Binder design against a YdhG-like domain: the changes and their predicted effects

The site on this target sets two chemical demands side by side. One part is rich in lysine, with an arginine close by, and calls for acidic partners. The other is lined with tyrosines and a methionine, and calls for well-fitted nonpolar or aromatic side chains. A binder has to meet both with a few short helices, so a residue that suits one part can be wrong a turn away. The target is a YdhG-like domain-containing protein from Bacteria, and the binder is a 93-residue minibinder. Every structure here, and every gain, loss or lack of change, is a computational estimate and not a laboratory measurement.

Target sequence: MEAVKNVDAYIKKFPADIQERLRAIRTIIKNTAPDAKEMISYGMPAYKLNGKPLVYFAGYKNHIGFYATPNGHAAFQKELSAYKQGKGSVQFPLTEPLPSDLIKKIVVFRINDVTNK

Starting binder sequence: GLIALVKRLIKQAKKVKKGGFETYEADTLIEELEMFLILLEMAQEYLENGGSDDYNPEDVLNALSPDHLAEFEEKKREAIALIKAFEEYEANQ

The two are predicted to dock like this:
Amino acid sequence: MEAVKNVDAYIKKFPADIQERLRAIRTIIKNTAPDAKEMISYGMPAYKLNGKPLVYFAGYKNHIGFYATPNGHAAFQKELSAYKQGKGSVQFPLTEPLPSDLIKKIVVFRINDVTNK
Amino acid sequence: GLIALVKRLIKQAKKVKKGGFETYEADTLIEELEMFLILLEMAQEYLENGGSDDYNPEDVLNALSPDHLAEFEEKKREAIALIKAFEEYEANQ
Repeated sequence: MEAVKNVDAYIKKFPADIQERLRAIRTIIKNTAPDAKEMISYGMPAYKLNGKPLVYFAGYKNHIGFYATPNGHAAFQKELSAYKQGKGSVQFPLTEPLPSDLIKKIVVFRINDVTNK
Repeated sequence: GLIALVKRLIKQAKKVKKGGFETYEADTLIEELEMFLILLEMAQEYLENGGSDDYNPEDVLNALSPDHLAEFEEKKREAIALIKAFEEYEANQ
């Protein structure tokens, strides 16, 4: 299996409908955190700010996975309660629009969390 | 197992942070190791429980790919070095 080298290559491996969702969440993150470095970590799109993990996302069969560290998920537990959640993760089903404003708020929270440590 | 090792490294890195030693580096390693742990535990649940319609087997197996294990080995080396440095620091107080 060939490792993906960047987020563009990662997205291209998915069906077109999933690609659209991946591009949408990527755009939200990049607009919200323009100073974050985009990379691939553990095989998925990752964002680091000041050398620390900020957020990750991944495409799955029926959802987009979003990972904002335990701190990020705990801070928005009420708003995330409508979604299926794993340990330190949340699932945004492909049958619904991405919650763009919520994702933006979580990324803003993580920026503050990273810069104030 | 690997999950147990990652959990142990996280616990030890948390002790380094609590001790006030290289806290920015310790916190960074903790967060990176926690991400890998999330992926490992997802893969374990899939393998033990017969999977989920929400995940492809290929996505789960990628958590154990050579590239992911190599990335973990780098972070493991960093964590061990930090933990060892903290132990030496404490011994010299």

In the starting model, binder helix 2 does most of the work. Its acidic residues Asp27, Glu31 and Glu32 face the target's Lys52, Lys117, Arg110 and Lys48, while Met35, Phe36 and Leu39 cover the target's Tyr42, Met44, Tyr56 and Tyr67. A loop around binder Tyr55 reaches the target's Tyr60 and His63, and helix 4 places His68 and Glu71 against the strand at Ser41 and Tyr42. This design is the first incumbent.

1. The first mutant carries Thr28Phe/Met35Trp/Glu41Trp/Tyr55Asn. In helix 2, Thr28 hydrogen-bonds to the target's Lys52, Met35 packs against Met44, Tyr56 and Tyr67, and Glu41 has no steady contact. In the loop, Tyr55 packs against Tyr60 and His63 and hydrogen-bonds to Gln91. From what the model says, this set likely diminishes binding, and by a large margin, so the incumbent stays. The complex has no reliable predicted placement, which leaves no new contacts to read. Three of the newcomers are bulky aromatics, and the site may not have room for them, but the set can't be split into individual effects.

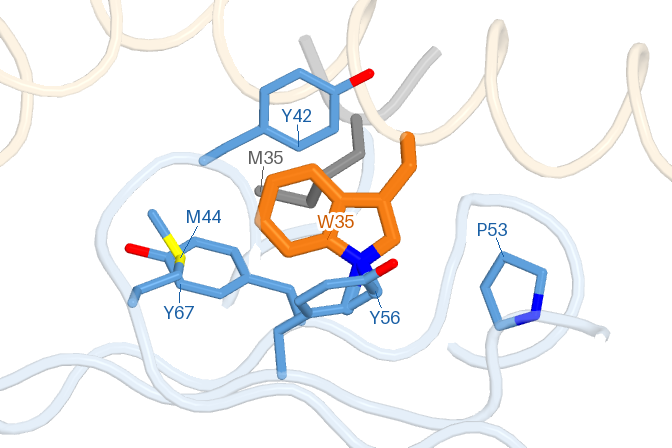
Close-up of Met35Trp with target residues Tyr42, Met44, Pro53, Tyr56 and Tyr67; the old side chain is gray, the new one orange and the target blue. In every panel, a dashed line is a polar contact in that particular model; the text follows the consensus of the predictions, so the two can differ.

2. The next mutant combines Glu32Asn/Asp54Glu/Asp67Glu/Glu71Lys. Glu32 in helix 2 forms a salt bridge with the target's Lys48, and Asp54 in the loop forms one with Lys84. Asp67, at the start of helix 4, packs on Ala3, and Glu71 hydrogen-bonds to Ser41 and to the backbone of Tyr42. Put simply, these substitutions are predicted to make the binder stick to the target far less tightly, and none is kept. The model again finds no dependable pose. Two of the changes strip negative charge from a face that meets lysines, which is a plausible cause, though not an isolated one.

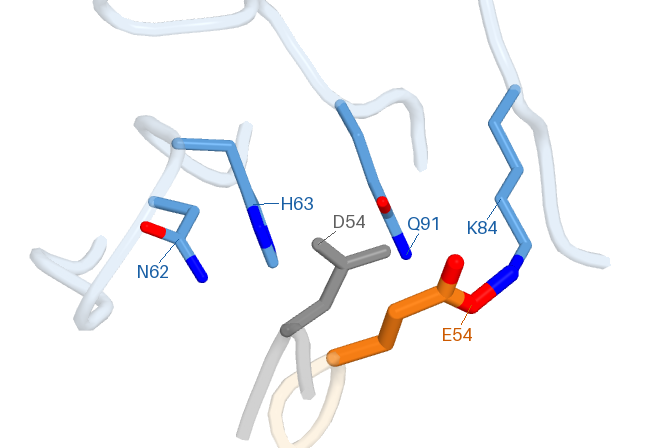
Close-up of Asp54Glu with target residues Asn62, His63, Lys84 and Gln91.

3. This mutant brings together Asp27Glu/Glu31Ala/Glu58Asp/Glu71Ile. Asp27 forms salt bridges with the target's Lys52 and Lys117, and Glu31, one turn along helix 2, pairs with Arg110 and Lys117 while packing on Pro53. Glu58 in helix 3 lies against Met1, and Glu71 makes its polar contacts with Ser41 and Tyr42. After this set, the binder is expected to hold on to the target much more loosely than the incumbent does, and the incumbent remains. No trustworthy pose emerges. Isoleucine can't replace the hydrogen bonds of Glu71, which may contribute, but the four changes are inseparable here.

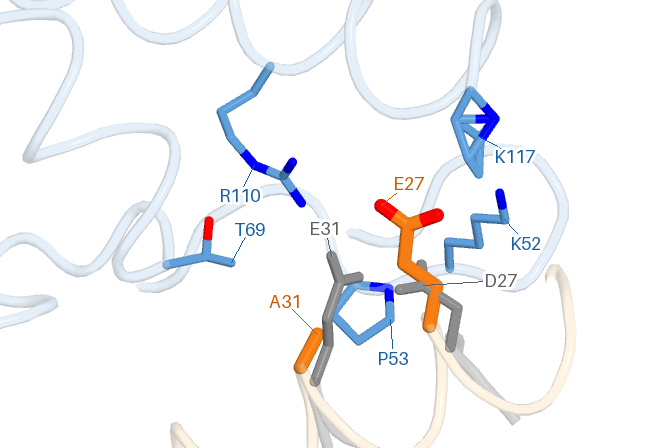
Close-up of Glu31Ala and Asp27Glu with target residues Lys52, Pro53, Thr69, Arg110 and Lys117.

4. Here Glu31Gln stands alone. In the incumbent, Glu31 packs on the target's Pro53 and forms salt bridges with Arg110 and Lys117. Note on Glu31Gln: it is predicted to leave affinity for the target about as it is, and the incumbent is retained. Gln31 still packs on Pro53 and now hydrogen-bonds to Arg110, while the backbone of binder Tyr24 gains a hydrogen bond to Lys52. Glutamine is close to glutamate in size and stays polar, so it probably makes up for much of the lost charge.

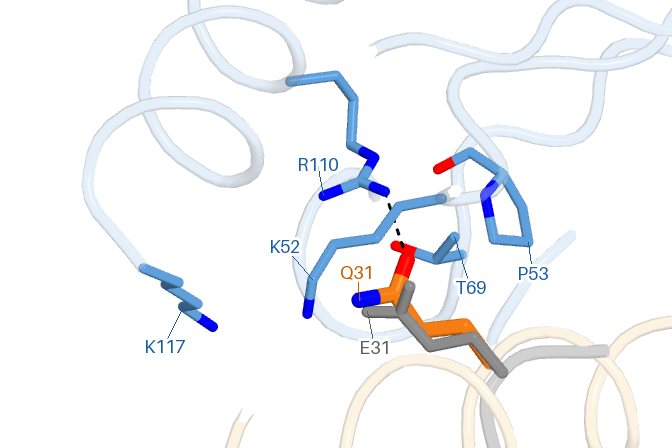
Close-up of Glu31Gln with target residues Lys52, Pro53, Thr69, Arg110 and Lys117.

5. Leu39Tyr changes a residue in the nonpolar part of helix 2, where leucine packs against the target's Tyr42 and Met44. When it is applied, contact with the target should weaken, according to the prediction, and the substitution is dropped. Tyr39 still packs on Met44 but no longer on Tyr42. The larger, more polar side chain seems to fit this spot less well than leucine.

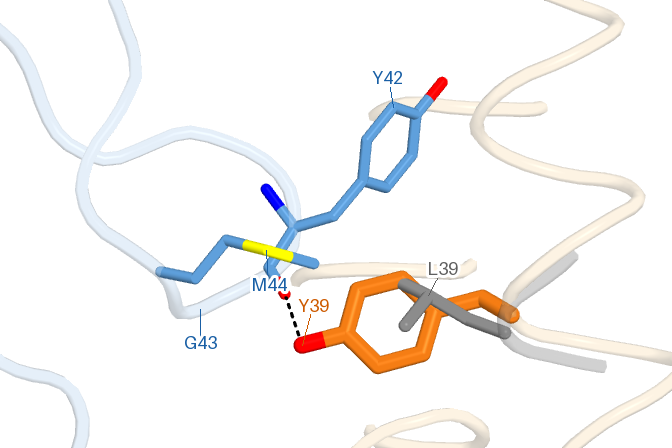
Close-up of Leu39Tyr with target residues Tyr42, Gly43 and Met44.

6. This mutant carries Asp54Phe/Tyr55Asn/Glu58Phe/Phe72Lys. The loop residues Asp54 and Tyr55 supply a salt bridge to the target's Lys84, packing on Tyr60 and His63, and a hydrogen bond to Gln91. Glu58 lies against Met1, and Phe72 in helix 4 makes only marginal contact with Tyr42. From what the model says, the combination likely diminishes binding severely, and the incumbent is unchanged. Its pose can't be trusted, so the new contacts remain unknown. Phenylalanine can't form the salt bridge of Asp54, and asparagine lacks the ring of Tyr55; either loss could matter.

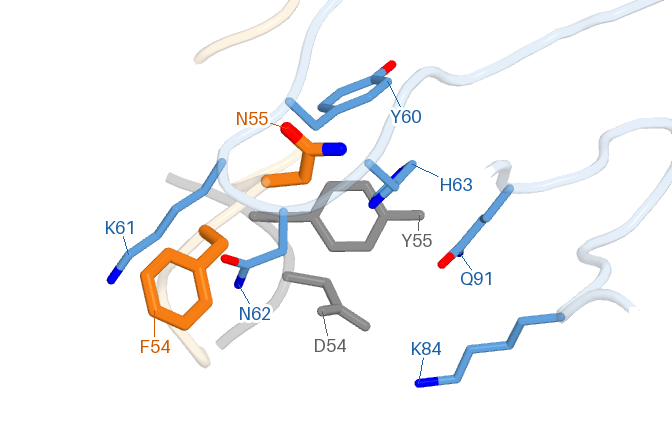
Close-up of Asp54Phe and Tyr55Asn, with the variant laid onto the earlier design's pose, and target residues Tyr60, Lys61, Asn62, His63, Lys84 and Gln91.

7. Glu41Pro is a single substitution near the end of helix 2, at a residue with no steady contact to the target. Put simply, it is predicted to make this binder stick to the target less tightly, and glutamate stays. The model no longer places the complex with confidence. As position 41 contributes little directly, the likely cause lies within the binder: proline tends to disrupt a helix, and this helix carries much of the interface.

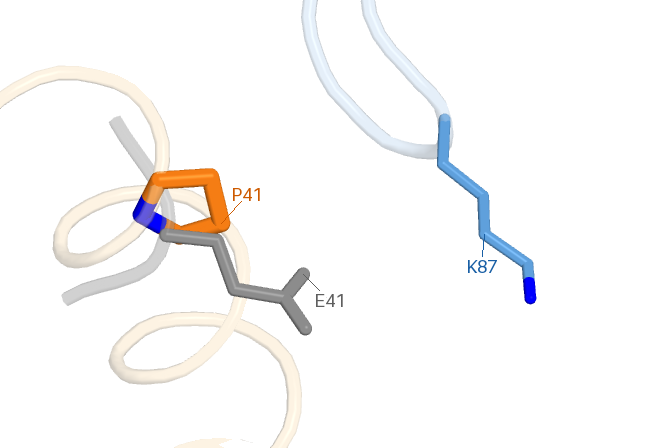
Close-up of Glu41Pro with target residue Lys87.

8. Leu39Ile returns to the leucine that packs on the target's Tyr42 and Met44. After Leu39Ile, the binder is expected to hold on to the target about as tightly as the incumbent does, and leucine is kept. Ile39 packs on the same two residues. The two side chains have the same size and are equally nonpolar, which probably explains the even result.

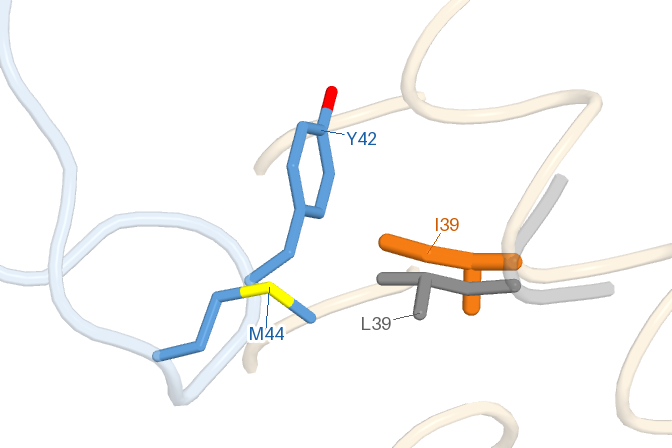
Close-up of Leu39Ile with target residues Tyr42 and Met44.

9. The mutant Asp27Phe/Glu31Thr/Glu71Ala alters three acidic residues. Asp27 and Glu31 form salt bridges with the target's Lys52, Lys117 and Arg110 from helix 2, and Glu71 hydrogen-bonds to Ser41 and the backbone of Tyr42 from helix 4. Note on this set: it is predicted to weaken affinity for the target greatly, and all three acids stay. No believable pose is available to show what replaces them. Three negative charges vanish at once from a surface facing basic residues, a likely reason for the drop, though their separate shares are unknown.

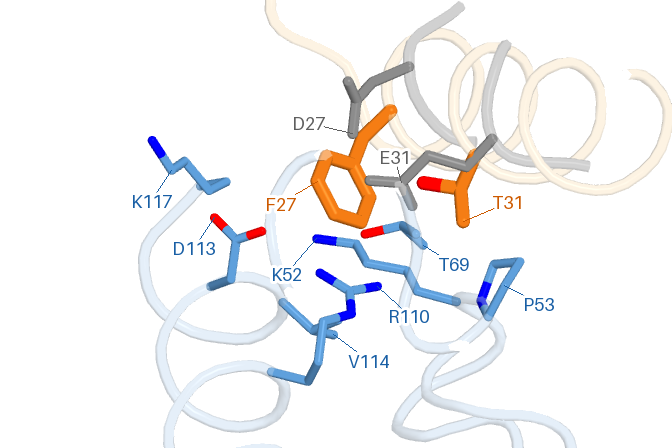
Close-up of Glu31Thr and Asp27Phe with target residues Lys52, Pro53, Thr69, Arg110, Asp113, Val114 and Lys117.

10. Glu32Met tests one position in the middle of helix 2, where glutamate forms a salt bridge with the target's Lys48 and packs on Pro53. When it is applied, contact with the target should weaken drastically, by the model's estimate, so Glu32 remains. The placement of the complex becomes unreliable. Methionine is similar in length but uncharged, so it can't pair with Lys48, and that is the simplest explanation.

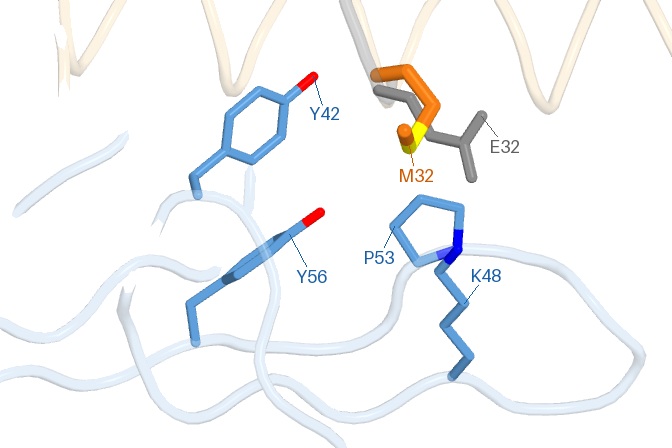
Close-up of Glu32Met with target residues Tyr42, Lys48, Pro53 and Tyr56.

11. Met35Ile/Ile38Thr/Met42Glu reshapes the far half of helix 2. Met35 packs on the target's Met44, Tyr56 and Tyr67, Ile38 packs on Tyr67 and Gly88, and Met42 only grazes Tyr60. From what the model says, this set likely enhances binding, and the mutant becomes the incumbent with all three substitutions. Ile35 keeps its predecessor's contacts and adds Tyr42; Thr38 keeps Tyr67 but not Gly88. Glu42 hydrogen-bonds to Tyr67 and Ser89, and the unchanged Leu39 now also packs on Tyr67. The new polar contacts of Glu42 may help, but the gain belongs to the set.

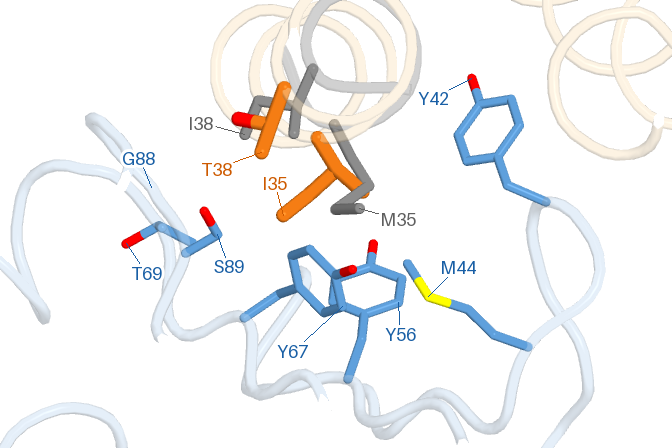
Close-up of Met35Ile and Ile38Thr with target residues Tyr42, Met44, Tyr56, Tyr67, Thr69, Gly88 and Ser89.

12. On that design, Glu32Asp/Asp53Glu/Val60Ile/Asn62Lys makes four conservative or peripheral changes. Glu32 has its salt bridge with the target's Lys48, and the backbone of Asp53 hydrogen-bonds to Asn62. In helix 3, Val60 has no steady contact and binder Asn62 only brushes Met1. Put simply, this set is predicted to make the binder stick to the target more tightly, and all four substitutions are carried forward. Asp32 now hydrogen-bonds to and packs on Tyr42, in place of the contacts with Lys48 and Pro53. Glu53 keeps the backbone hydrogen bond, Ile60 remains without a steady partner, and Lys62 lightly touches Tyr10 and Gly43. The shorter acid at 32 may suit Tyr42 better, but no single change can claim the gain.

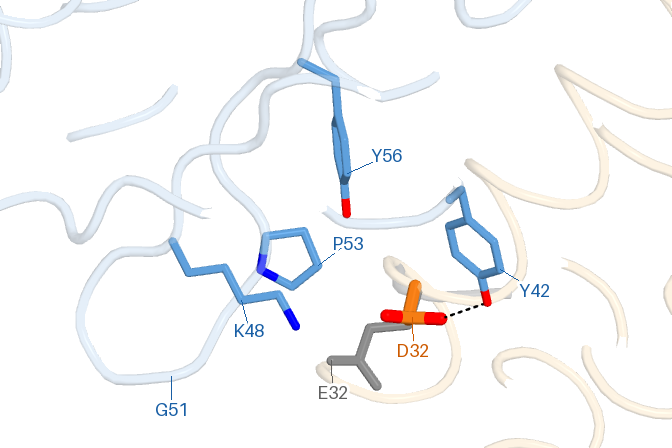
Close-up of Glu32Asp with target residues Tyr42, Lys48, Gly51, Pro53 and Tyr56.

13. Glu34Ala/Glu53Asp/Tyr55Glu touches helix 2 and the loop. Glu34 packs on the target's Pro70, the backbone of Glu53 hydrogen-bonds to Asn62, and Tyr55 packs on Tyr60 and His63 and hydrogen-bonds to Gln91. After these substitutions, the binder is predicted to hold on to the target more loosely than the incumbent does, and they are discarded. Ala34 still packs on Pro70, but Asp53 makes only slight contact with Lys61, and Glu55 only slight contact with Asn62 and His63. Binder Thr28 also loses its hydrogen bond to Lys52. The missing aromatic ring at 55 is a likely contributor, not a proven one.

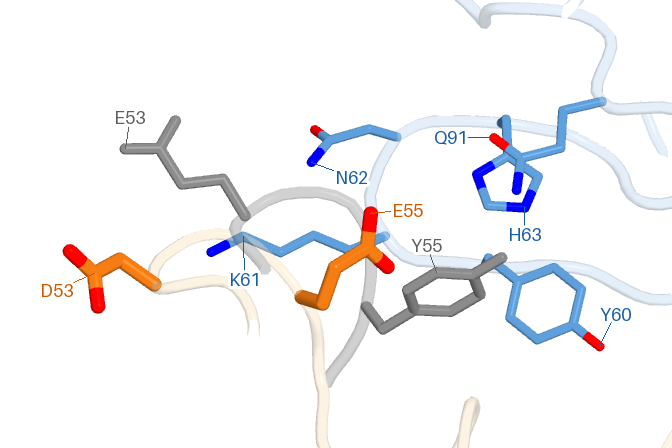
Close-up of Tyr55Glu and Glu53Asp with target residues Tyr60, Lys61, Asn62, His63 and Gln91.

14. Phe36Trp replaces one aromatic residue with a larger one in helix 2, where Phe36 packs on the target's Tyr42. Note on Phe36Trp: it is predicted to weaken affinity for the target by a wide margin, and phenylalanine stays. Trp36 still packs on Tyr42, yet its surroundings shift. Asp32 loses both its hydrogen bond to Tyr42 and its packing there, turning to Pro53, and binder His68 no longer packs on Gly43. The extra bulk probably displaces these neighbors.

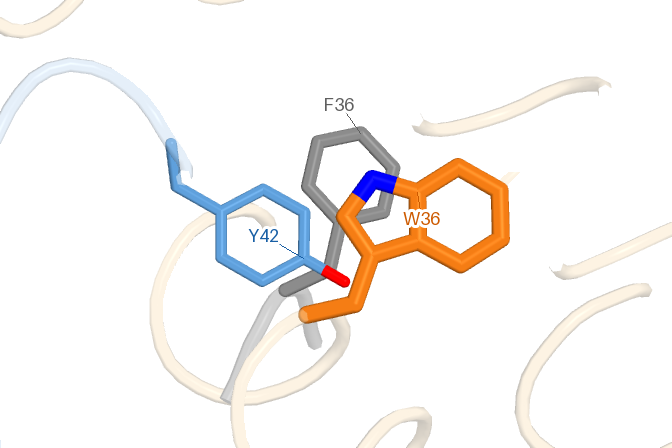
Close-up of Phe36Trp with target residue Tyr42.

15. Tyr24Glu changes the first contact residue of helix 2. The side chain of Tyr24 hydrogen-bonds to the backbone of the target's Asn50 and packs on Lys52. When Tyr24Glu is applied, contact with the target should weaken, the model suggests, and the incumbent holds. Glu24 has only a faint contact with Lys52, and nearby Thr28 loses its hydrogen bond to the same lysine. A negative charge near a lysine evidently doesn't make up, in the model, for the lost tyrosine contacts.

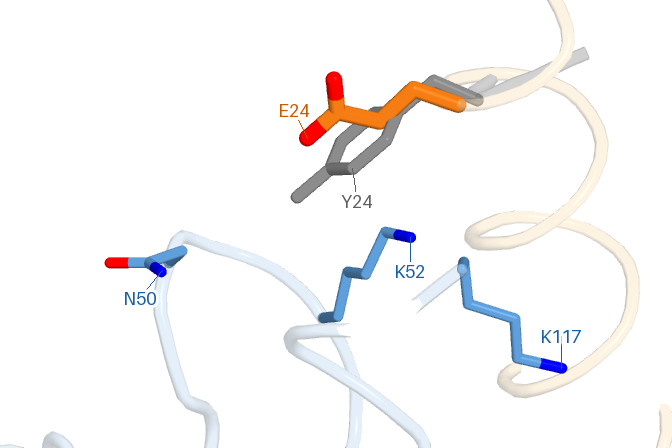
Close-up of Tyr24Glu with target residues Asn50, Lys52 and Lys117.

16. The mutant Asp27Met/Glu31Gly/Glu53Arg/Asn56Asp spans helix 2 and the loop. Asp27 pairs with the target's Lys52 and Lys117; Glu31 pairs with Arg110 and Lys117, packs on Pro53, and sits near the like-charged Asp113. The backbone of Glu53 hydrogen-bonds to Asn62, and binder Asn56 just reaches Lys61. From what the model says, the set likely diminishes binding, and it goes no further. Met27 packs on both lysines without a salt bridge, and Gly31 scarcely meets Pro53 and Tyr56. Arg53 keeps the backbone hydrogen bond, and Asp56 gains a salt bridge with Lys61. Thr28 loses its contacts with Lys52, and His68 its hydrogen bond to the backbone of Gly43. The one new salt bridge probably can't offset the charge pairs lost from helix 2.

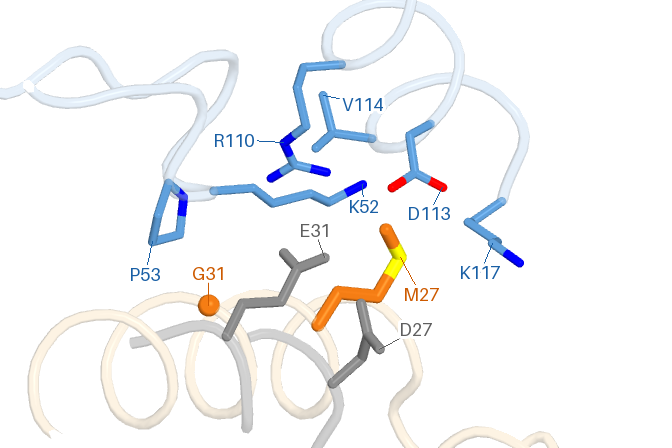
Close-up of Asp27Met and Glu31Gly with target residues Lys52, Pro53, Arg110, Asp113, Val114 and Lys117.

17. Phe36Met revisits the phenylalanine that packs on the target's Tyr42, this time with a flexible, non-aromatic side chain. Put simply, Phe36Met is predicted to make this binder stick to the target less tightly, and Phe36 is retained. Met36 hardly contacts Tyr42. Asp32 again gives up Tyr42 for Pro53, and binder Tyr55 stops packing on Tyr60. Losing the flat ring opposite a tyrosine is the likely cause.

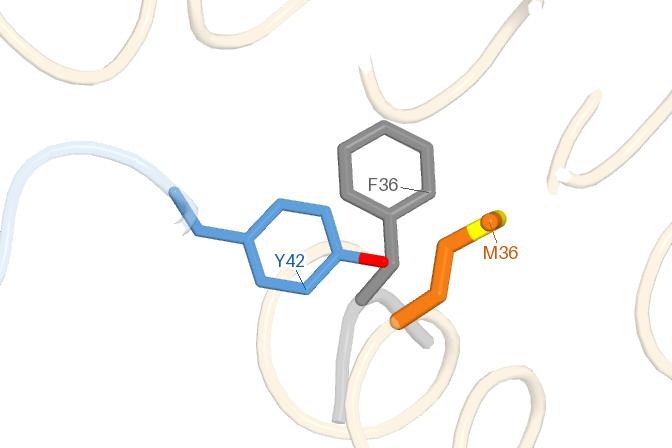
Close-up of Phe36Met with target residue Tyr42.

18. Tyr24Phe/Ile35Phe/Glu42Ile changes three contact residues along helix 2. Tyr24 hydrogen-bonds to the backbone of the target's Asn50, Ile35 packs on Tyr42, Tyr56 and Tyr67, and Glu42 hydrogen-bonds to Tyr67 and Ser89. After this set, the binder is expected to hold on to the target far more loosely than the incumbent does, and the earlier residues remain. With no credible pose, the new contacts can't be described. Phe24 and Ile42 both lack the polar groups that made those hydrogen bonds, which may be part of the reason; the effect of Phe35 can't be separated.

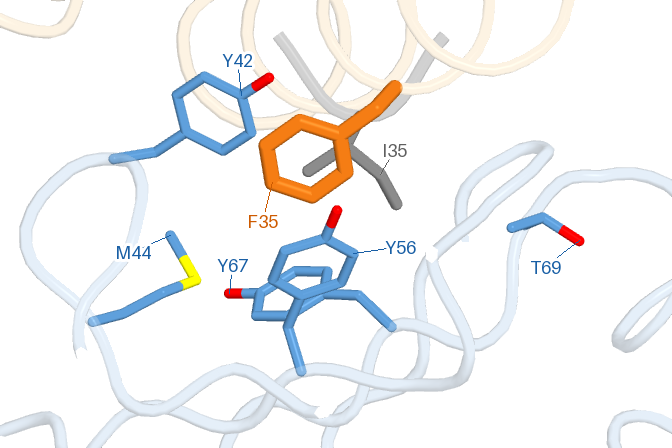
Close-up of Ile35Phe with target residues Tyr42, Met44, Tyr56, Tyr67 and Thr69.

19. His68Gly removes a whole side chain from helix 4. His68 hydrogen-bonds to the backbone of the target's Tyr42 and Gly43 and packs on both. Note on His68Gly: it is predicted to improve affinity for the target by a large margin, and glycine is carried forward. Gly68 itself barely meets Tyr42. Elsewhere, Glu31 gains a salt bridge with Lys52 but loses the one with Lys117, Asp32 gains one with Lys48, and Ile60 packs on Tyr60. Asp27 no longer packs on Lys117, and Glu42 loses its hydrogen bond to Ser89. Removing bulk may let the binder settle differently, but these mixed contacts don't fully explain so large a gain.

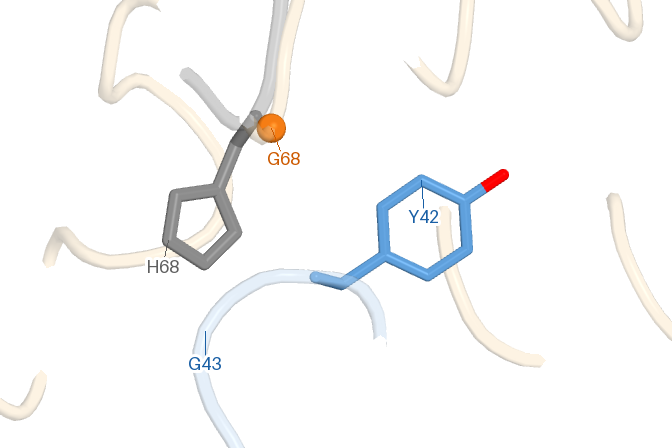
Close-up of His68Gly with target residues Tyr42 and Gly43.

The last mutant is the overall best, and is predicted to bind far better than the starting design. It differs from the start by Glu32Asp/Met35Ile/Ile38Thr/Met42Glu/Asp53Glu/Val60Ile/Asn62Lys/His68Gly, and its modelled interface is confident.

Final binder sequence: GLIALVKRLIKQAKKVKKGGFETYEADTLIEDLEIFLTLLEEAQEYLENGGSEDYNPEDILKALSPDGLAEFEEKKREAIALIKAFEEYEANQ

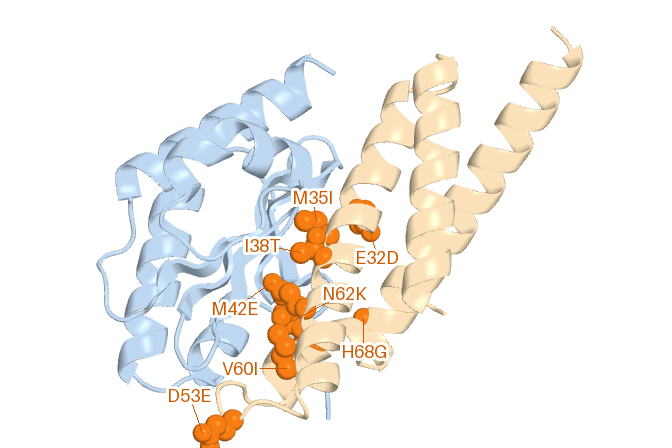
The whole final complex, with the target in pale blue, the binder in pale orange, and the side chains that differ from the start as orange spheres.

What the predictions favor is a helix 2 with an acidic, polar side and a snug nonpolar side. Against the target's Lys48, Lys52 and Arg110, position 32 wants an acid: methionine alone costs a great deal, while aspartate belongs to a set that gains. Asp27 is best kept, though its replacements were only tried in company. Glu31 is more forgiving, since glutamine does about as well; alanine, threonine and glycine appear only in losing sets. Tyr24 earns its place through the backbone of Asn50 and through Lys52, and glutamate is a poor substitute.

Facing Tyr42, position 36 wants phenylalanine specifically, because both the larger tryptophan and the non-aromatic methionine lose on their own. Position 39 wants a mid-sized aliphatic side chain, leucine or isoleucine, rather than tyrosine. Isoleucine at 35, threonine at 38 and glutamate at 42 improve the design as a group, while aromatic residues at 35 occur only in sets that fail.

In the loop, an aromatic residue at 55 appears to suit Tyr60 and His63, and on helix 4 Glu71 appears to suit Ser41 and Tyr42; in both cases the evidence comes from combined changes. Position 68 favors glycine over histidine, a reminder that a residue with several contacts can still be worth removing. What to avoid is proline within helix 2, uncharged residues opposite Lys48, and extra bulk against Tyr42.